Tuning a minibinder against ribosomal protein uS11

The target is small ribosomal subunit protein uS11.

Target sequence: MAKTNNAKTVSTSEKKRKQKKFNIQKAQAHIHASFNNTIITITNEKGEAITWSSGGALGYKGSKKSTPFVAQQAAASCAKILKDYGVQEISIFVKGLGPGREAAIRGIQGTGLAVLSIKDVTSAPHNGCRAPRAPRK

Starting binder sequence: SPEAARRAIREFKRELRILFARRGEMSEEEFERRLSRIYMKYLAKMREAGMSVHATGSVLFEAIQRAAAQ

Structure prediction before any mutation:
């Protein structure tokens, strides 16, 4: 009784956060893979961030090397969070040729989410300072 | 707006520079926690300013890689 069902209390707080994002059925995974790191960013269909992770240390001294295994674990962790939010479908966008590229994709695929598409956007155009793009792709 | 997007990018890069300059003064866990907060904050700001998802992701990723390489 002292912890008042500590797991339930944490679950209640997380439910309130998840209720804020409760109706996310489809999400997007944006994977950026360089030789130095793999970063996975999860957004909803509108591109609003849900969570992110990295497949290696991001500049801390004595850091872990960015490896395929670490990238796979980072991607799987993101996908697990998505399943907790009730996400069922995911579209993957990958940029870069780093060693964590394929491992991150596999990490997401292995979680049981329905992967709707995997698209390579390595050469995507630079137009980042404009209002939302008029043409939709 | 283009002005808001450019401001957000400048601010993000500035906060990254400050954080990375101080990385030796904090634990790896604290560094990652602060980096995560900055990442999510500026992803939201750049999207709100009208940047596309791909452009936002590219800016965030490239700035972090550049800061980490120094």
């Amino acid at each position: 009784m002292a912890k008042t069902n500590n797991a339930k209390t944490v679950s209640t707080s997380e439910k309130k956060r998840k209720q804020k994002k409760f109706n996310i059925q489809k999400a997007q995974a944006h994977i950026h893979a360089s030789f130095n790191n793999t970063i996975i960013t999860i957004t909803n269909e509108k591109g609003e961030a849900i969570t992110w992770s990295s497949g290696g240390a991001l500049g801390y001294k004595g850091s872990k090397k960015s490896t395929p295994f670490v990238a796979q674990q980072a991607a799987a962790s993101c996908a697990k969070i998505l399943k907790d939010y009730g996400v069922q479908e995911i579209s993957i966008f990958v940029k870069g040729l780093g060693p964590g590229r394929e491992a991150a994709i596999r990490g997401i695929q292995g979680t049981g989410l329905a992967v709707l598409s995997i698209k390579d956007v390595t050469s995507a155009p630079h137009n980042g300072c404009r209002a939302p793009r008029a043409p939709r792709k | 707006s283009p002005e808001a997007a450019r401001r957000a990018i400048r601010e993000f890069k500035r906060e990254l520079r400050i954080l990375f300059a101080r990385r030796g003064e904090m634990s790896e866990e604290e560094f990652e926690r602060r980096l995560s907060r900055i990442y999510m904050k500026y992803l939201a700001k750049m999207r709100e300013a009208g940047m596309s998802v791909h452009a936002t992701g590219s800016v965030l990723f490239e700035a972090i890689q550049r800061a980490a390489a120094q």

Every structure described here, and every gain, loss or lack of change, is a computational estimate rather than a measurement.

Problem: The starting binder is the first parent sequence, the design a candidate has to beat. What does Y39F, in its second helix, do?

Solution: The candidate ranks worse. Binder Y39 rests against target I39, T41 and W52 and hydrogen bonds to T41. With phenylalanine, no reliable binding arrangement emerges. Only the hydroxyl has been removed, which suggests that its hydrogen bond helps seat the ring. Y39 stays.

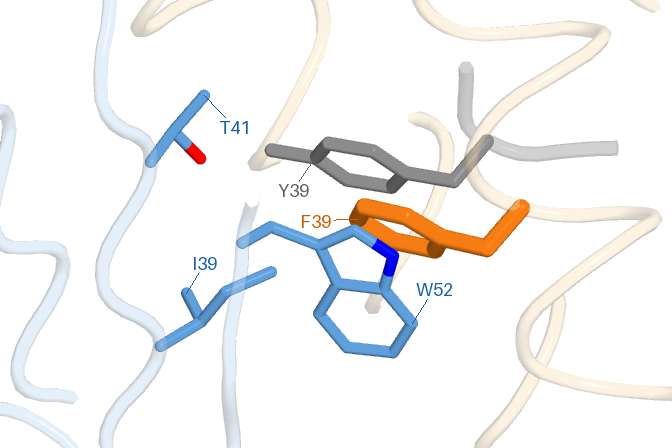
Y39F beside target I39, T41 and W52, with the old side chain in gray, the new one in orange and target residues in blue. Only one of the repeated predictions is pictured each time, with dashes for its possible hydrogen bonds; a bond that most other predictions lack is treated as absent in the text.

Problem: Does E28D, which shortens an acidic side chain in helix 2, make a difference?

Solution: The ranking is essentially unchanged, so E28 stays. Glutamate lies against target Y60 and forms a salt bridge with target K64, whereas aspartate only grazes Y60. Binder R47 and V53 also lose contact with target G47. The salt bridge appears to contribute little.

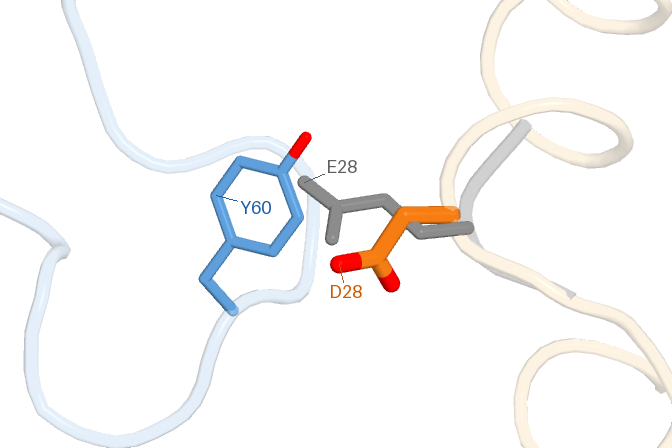
E28D near target Y60, with the old binder laid onto the new pose.

Problem: How does the binder fare with L43A in helix 2 and S58D in helix 3?

Solution: It ranks far better and becomes the parent sequence. Binder S58 hydrogen bonds to target K95; aspartate forms a salt bridge there and adds hydrogen bonds to target H32 and H126. Alanine gives up most of leucine's contact with target A49. The binder also shifts, bringing its I64 against target W52. A carboxylate plausibly suits this lysine and histidine patch, but neither mutation can be credited alone.

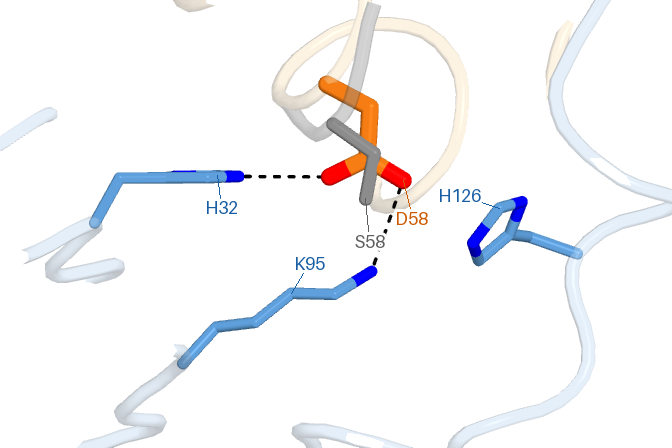
S58D with target H32, K95 and H126.

Problem: What follows from combining Y39V in helix 2 with F61S in helix 3?

Solution: The pair is predicted to diminish binding sharply and is dropped. In the parent sequence, Y39 hydrogen bonds to target T41 and touches W52, while binder F61 covers target H32, S34, N37 and I39. The candidate cannot be placed with confidence, probably because the small replacements cannot fill the space the rings leave.

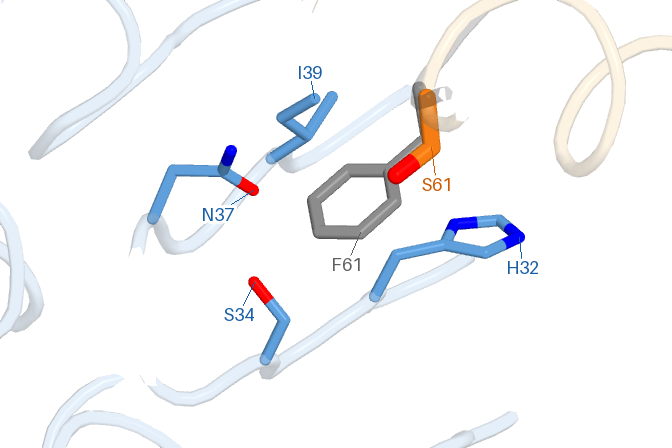
F61S with target H32, S34, N37 and I39.

Problem: What about a charge reversal in helix 2, R47E, alongside A55T in helix 3?

Solution: This candidate ranks far worse. Binder R47 hydrogen bonds to the backbone of target K46 and G47, while binder A55 has no lasting target contact. Glutamate cannot donate hydrogen bonds as arginine does, but with an uncertain complex and a second mutation, the cause remains open.

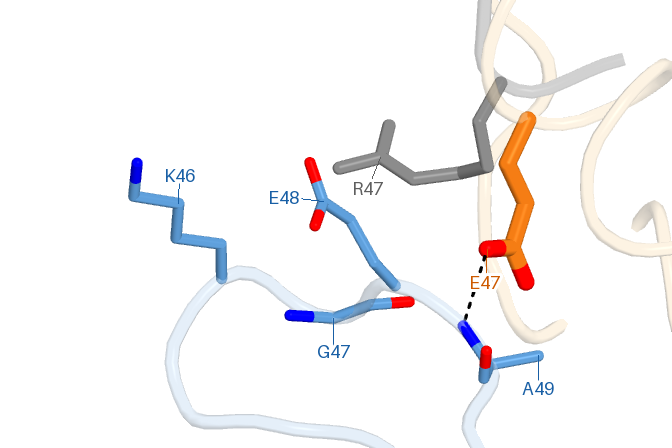
R47E beside target K46, G47, E48 and A49.

Problem: How do M40Q in helix 2 and A55I in helix 3 affect the design?

Solution: Together they rank far worse, with no dependable placement on the target. Binder M40 lies across target A49, I50, T51 and W52, and polar glutamine may be a poor substitute for its flexible, greasy chain. Binder A55 makes no steady contact, though a branched isoleucine there could disturb the helix.

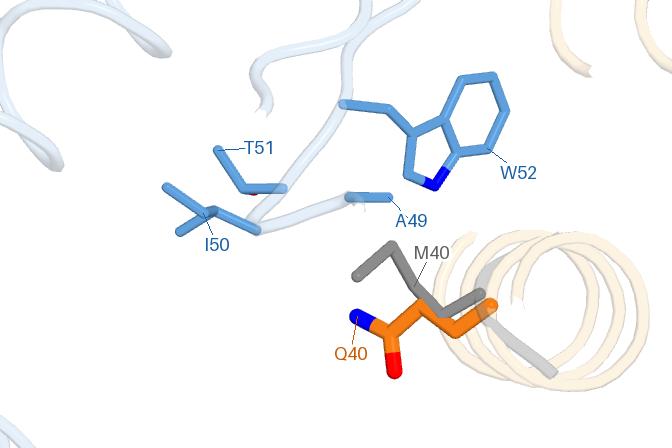
M40Q with target A49, I50, T51 and W52, the candidate laid onto the earlier design's pose.

Problem: What happens when D58Y puts an aromatic ring into helix 3?

Solution: Predicted binding diminishes greatly, and the binder's position becomes uncertain. Its D58 pairs with target K95 and hydrogen bonds to target H32 and H126. Tyrosine is uncharged and much larger, so this single mutation suggests that the patch prefers a compact, acidic partner.

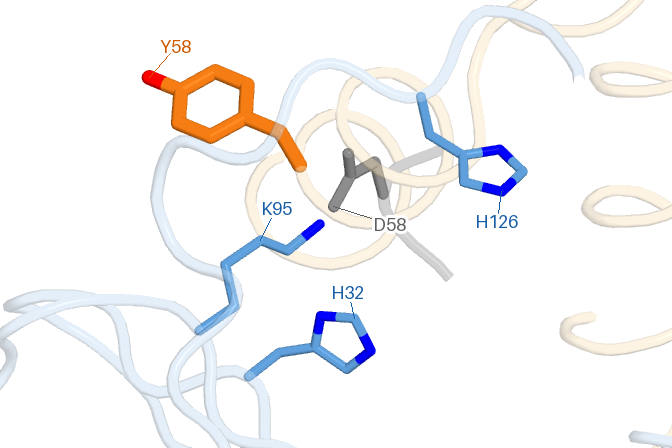
D58Y with target H32, K95 and H126.

Problem: How does R23Y, in the loop between the binder's first two helices, compare with the parent sequence?

Solution: It ranks far worse. Arginine hydrogen bonds to the backbone of target A57 and leans on target Y60. Tyrosine keeps only the Y60 contact. Packing alone seems insufficient here, and arginine's long reach to the backbone, or its charge, may be what counts.

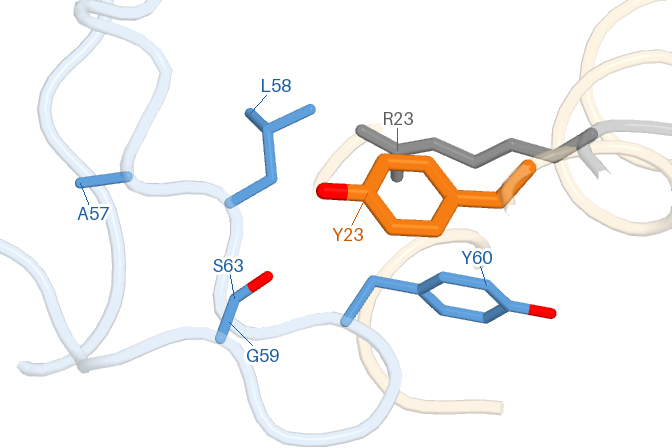
R23Y near target A57, L58, G59, Y60 and S63.

Problem: What is the effect of the neighboring helix 3 mutations F61L and E62W?

Solution: They are predicted to diminish binding substantially. Leucine retains phenylalanine's contacts with target H32 and I39 but misses S34 and N37, and binder I64 comes away from target W52. Neither residue at binder position 62 engages the target steadily. Reduced coverage at position 61 is a plausible cause, although the tryptophan could act indirectly.

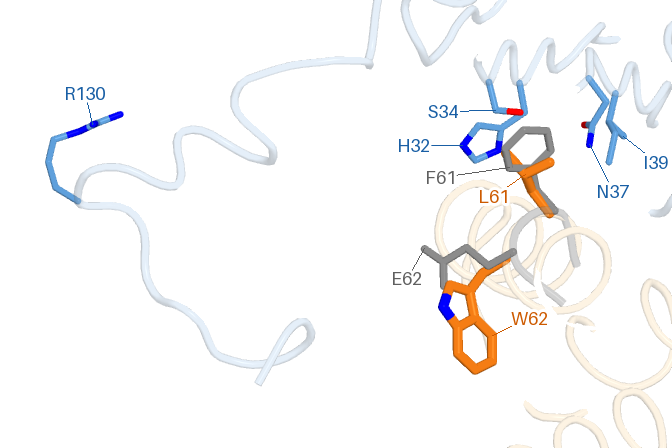
F61L and E62W with target H32, S34, N37, I39 and R130.

Problem: Where does a candidate with F20Y in helix 1 and E28A in helix 2 land?

Solution: It ranks better, and both mutations join the parent sequence. Binder F20 only brushes target L58, while tyrosine hydrogen bonds to that residue's backbone and rests on target G59. Binder E28 hardly reaches target Y60, but alanine sits against it and makes a backbone hydrogen bond.

As the binder shifts, its M26 gains a backbone hydrogen bond to target Y60, its F31 meets the same residue, and its L35 meets target L58. The gain may come from a closer fit along this whole target loop, with each mutation's share unknown.

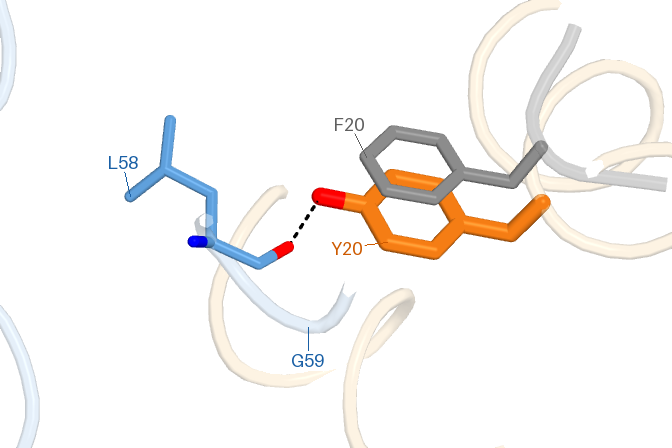
F20Y beside target L58 and G59.

Problem: What does R47Y do in helix 2?

Solution: The candidate ranks far worse and yields no trustworthy complex. Binder R47 touches target G47 and hydrogen bonds to the backbone of K46 and G47. In this parent sequence, a rigid ring may be unable to reproduce that hold, so arginine stays.

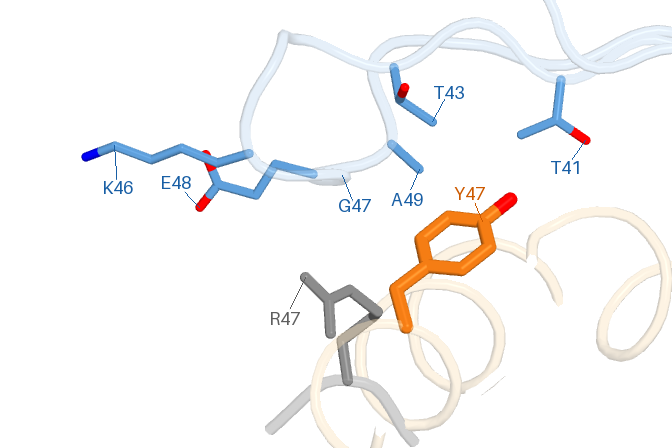
R47Y with target T41, T43, K46, G47, E48 and A49.

Problem: What comes of adding a side chain to helix 3 with G57L?

Solution: The mutation is predicted to boost binding and is carried forward. Glycine makes only glancing contact with target H32, whereas leucine reaches H30 and T41 on the target's strands. Binder V53 loses its own contact with H30. Leucine probably fills spare room at the interface, and it also generally favors a helix more than glycine does.

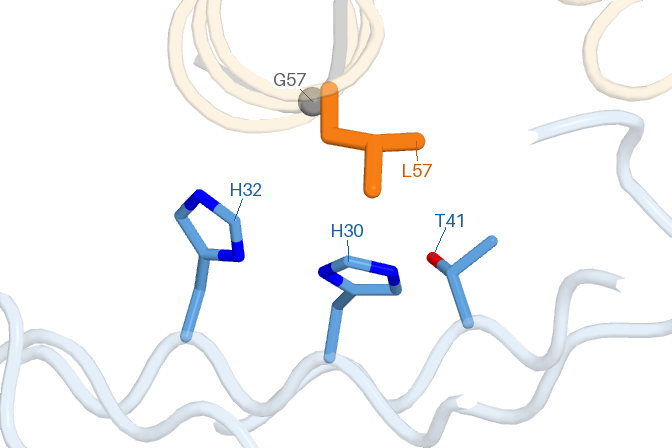
G57L with target H30, H32 and T41.

Problem: With L57 in the parent sequence, how does R47Y fare?

Solution: It ranks about level, and R47 is retained. Tyrosine keeps the hydrogen bond to the target K46 backbone, loses the one to G47, and lies along K46, G47 and E48. Binder V53 regains target H30, while binder A68 leaves target L58. Only G57L separates this candidate from the earlier R47Y, so the leucine's added packing may make the design less reliant on arginine.

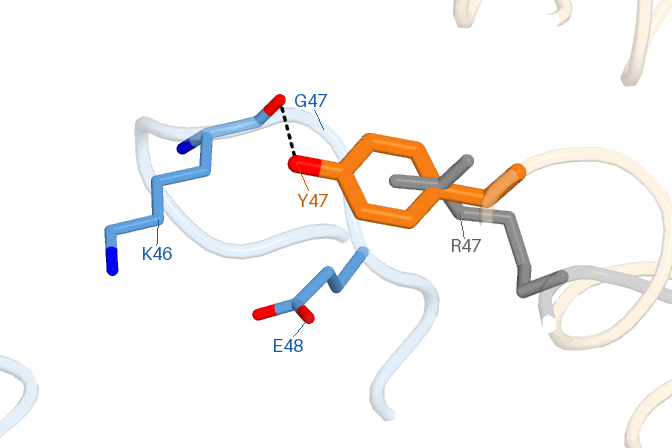
R47Y beside target K46, G47 and E48.

Problem: How does the design respond to S36V in helix 2?

Solution: It ranks far worse. Serine both touches and hydrogen bonds to target W52, and valine can only touch it. Binder R47 also loses its hydrogen bond to target G47, although binder Y39 gains packing against target T41. The small hydroxyl appears to be worth more here than extra hydrophobic surface.

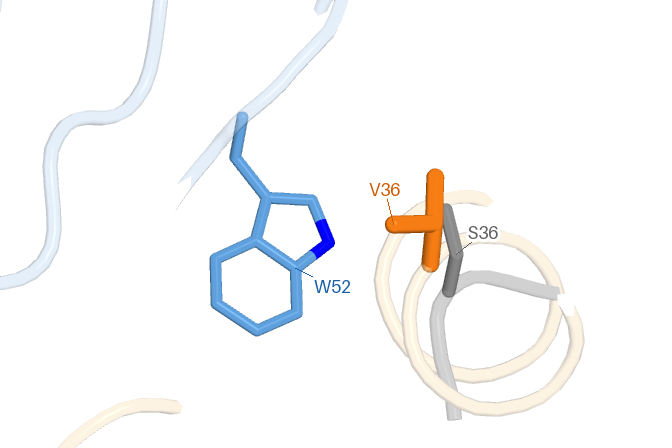
S36V beside target W52.

Problem: What does V53Q, a longer and polar side chain in helix 3, bring?

Solution: Predicted binding diminishes steeply. Glutamine preserves valine's contact with target G47 and adds hydrogen bonds to target Q28, H30 and T43. Elsewhere, binder L35 loses target L58 and binder H54 loses target F93. The new bonds may not repay the lost packing and the cost of stripping water from an amide.

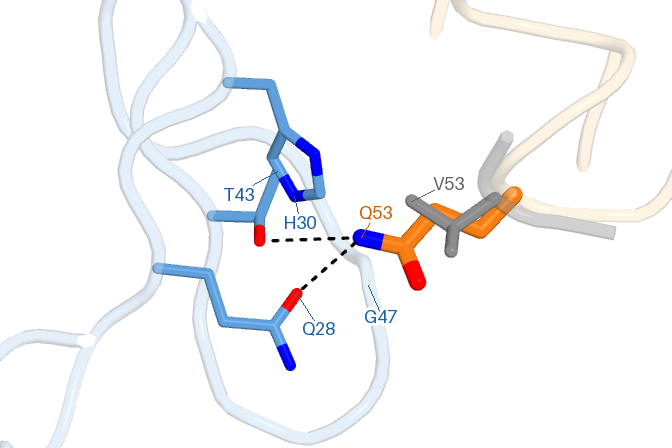
V53Q with target Q28, H30, T43 and G47.

Problem: What if Y20F restores phenylalanine in helix 1 while E32R reverses a charge in helix 2?

Solution: The effect is about neutral, and the parent sequence stands. Phenylalanine loses tyrosine's hydrogen bond to target L58 and its contact with G59, merely skimming L58. Binder L35 and A68 also leave L58, and binder position 32 has no steady contact either way. These losses do not explain the level ranking, which hints that the Y20 hydroxyl is dispensable unless R32 compensates.

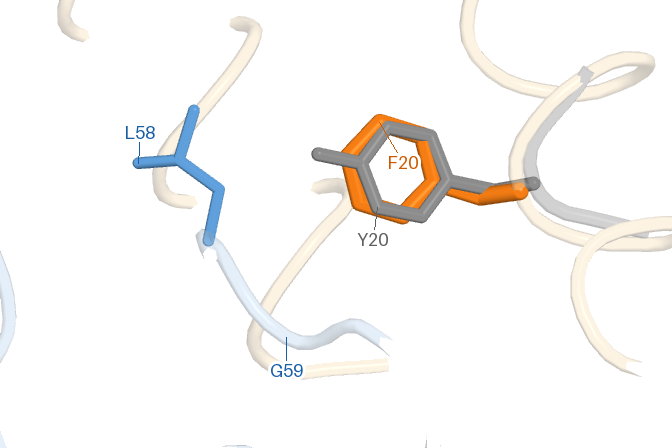
Y20F beside target L58 and G59.

Problem: How do V53Y and A68T, at opposite ends of helix 3, work out?

Solution: The candidate ranks far worse and has no convincing docked arrangement. In the parent sequence, V53 sits against target G47 and A68 against target L58. Both replacements are larger and more polar, so either might crowd a close contact.

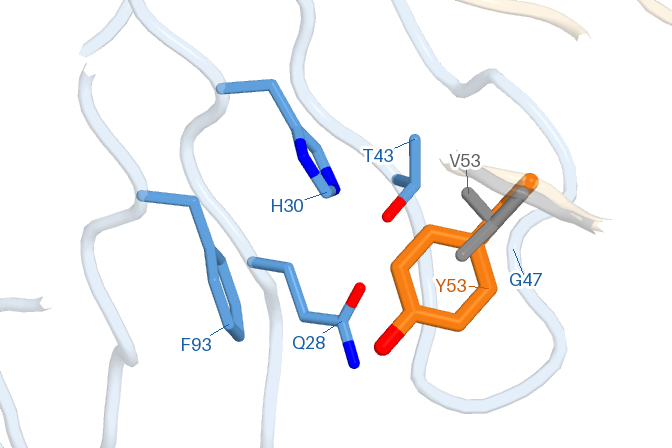
V53Y with target Q28, H30, T43, G47 and F93.

Problem: What results from F31L in helix 2 together with I64E in helix 3?

Solution: The combination is predicted to diminish binding heavily, leaving the binder's placement unresolved. Its F31 rests on target Y60, and its I64 lightly touches target I39 and L58. Losing the aromatic contact could be costly, as could putting a charge beside hydrophobic residues, but the two effects cannot be separated.

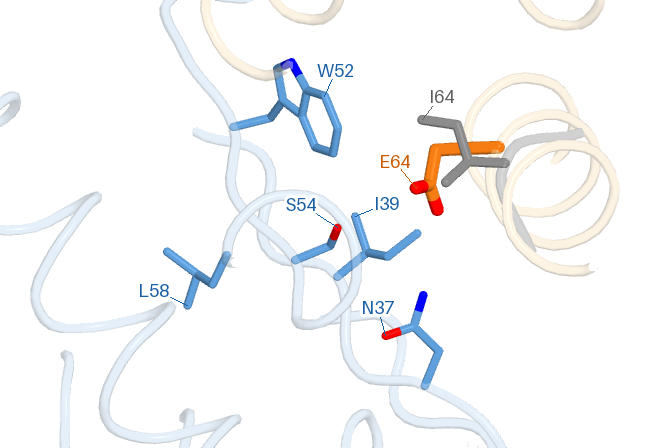
I64E with target N37, I39, W52, S54 and L58.

The best design overall carries F20Y, E28A, L43A, G57L and S58D. It ranks far better than the starting binder, and its interface is predicted with confidence.

Final sequence: SPEAARRAIREFKRELRILYARRGEMSAEEFERRLSRIYMKYAAKMREAGMSVHATLDVLFEAIQRAAAQ

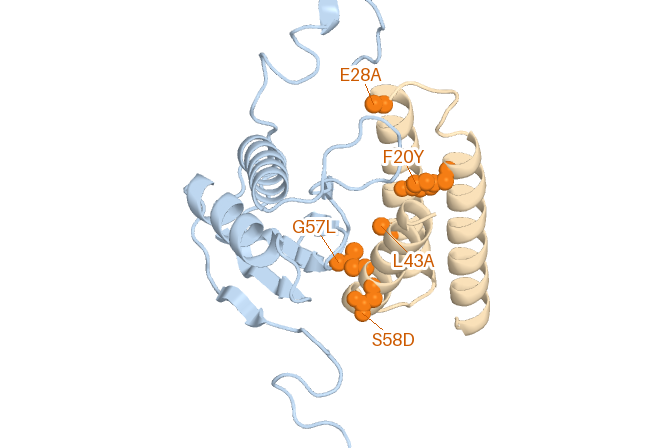
The whole final complex, with the target in pale blue, the binder in pale orange and side chains that differ from the start as orange spheres.

Against the strands of uS11, the predictions favor hydrophobic coverage with well-placed polar groups. On binder helix 3, that means a leucine at 57 for target H30 and T41, a compact acid at 58 for target H32 and K95, and probably an aromatic ring at 61 over target H32, S34 and I39. On helix 2, they favor the hydroxyls of S36 and Y39, which bond to target W52 and T41 respectively, and probably a flexible hydrophobic residue such as M40.

At the target's loops, the favored binder keeps R23 to reach the backbone near target G59, with Y20, A28 and F31 fitting around target L58 to Y60, although the evidence for that trio comes from paired mutations. Binder R47 is the safer partner for the target K46 and G47 backbone, since tyrosine matches it only with L57 present.

The predictions argue against removing the hydroxyls at binder positions 36 and 39, putting tyrosine at 23 or 58, or replacing the small, hydrophobic V53 with something larger and more polar, even when that adds hydrogen bonds.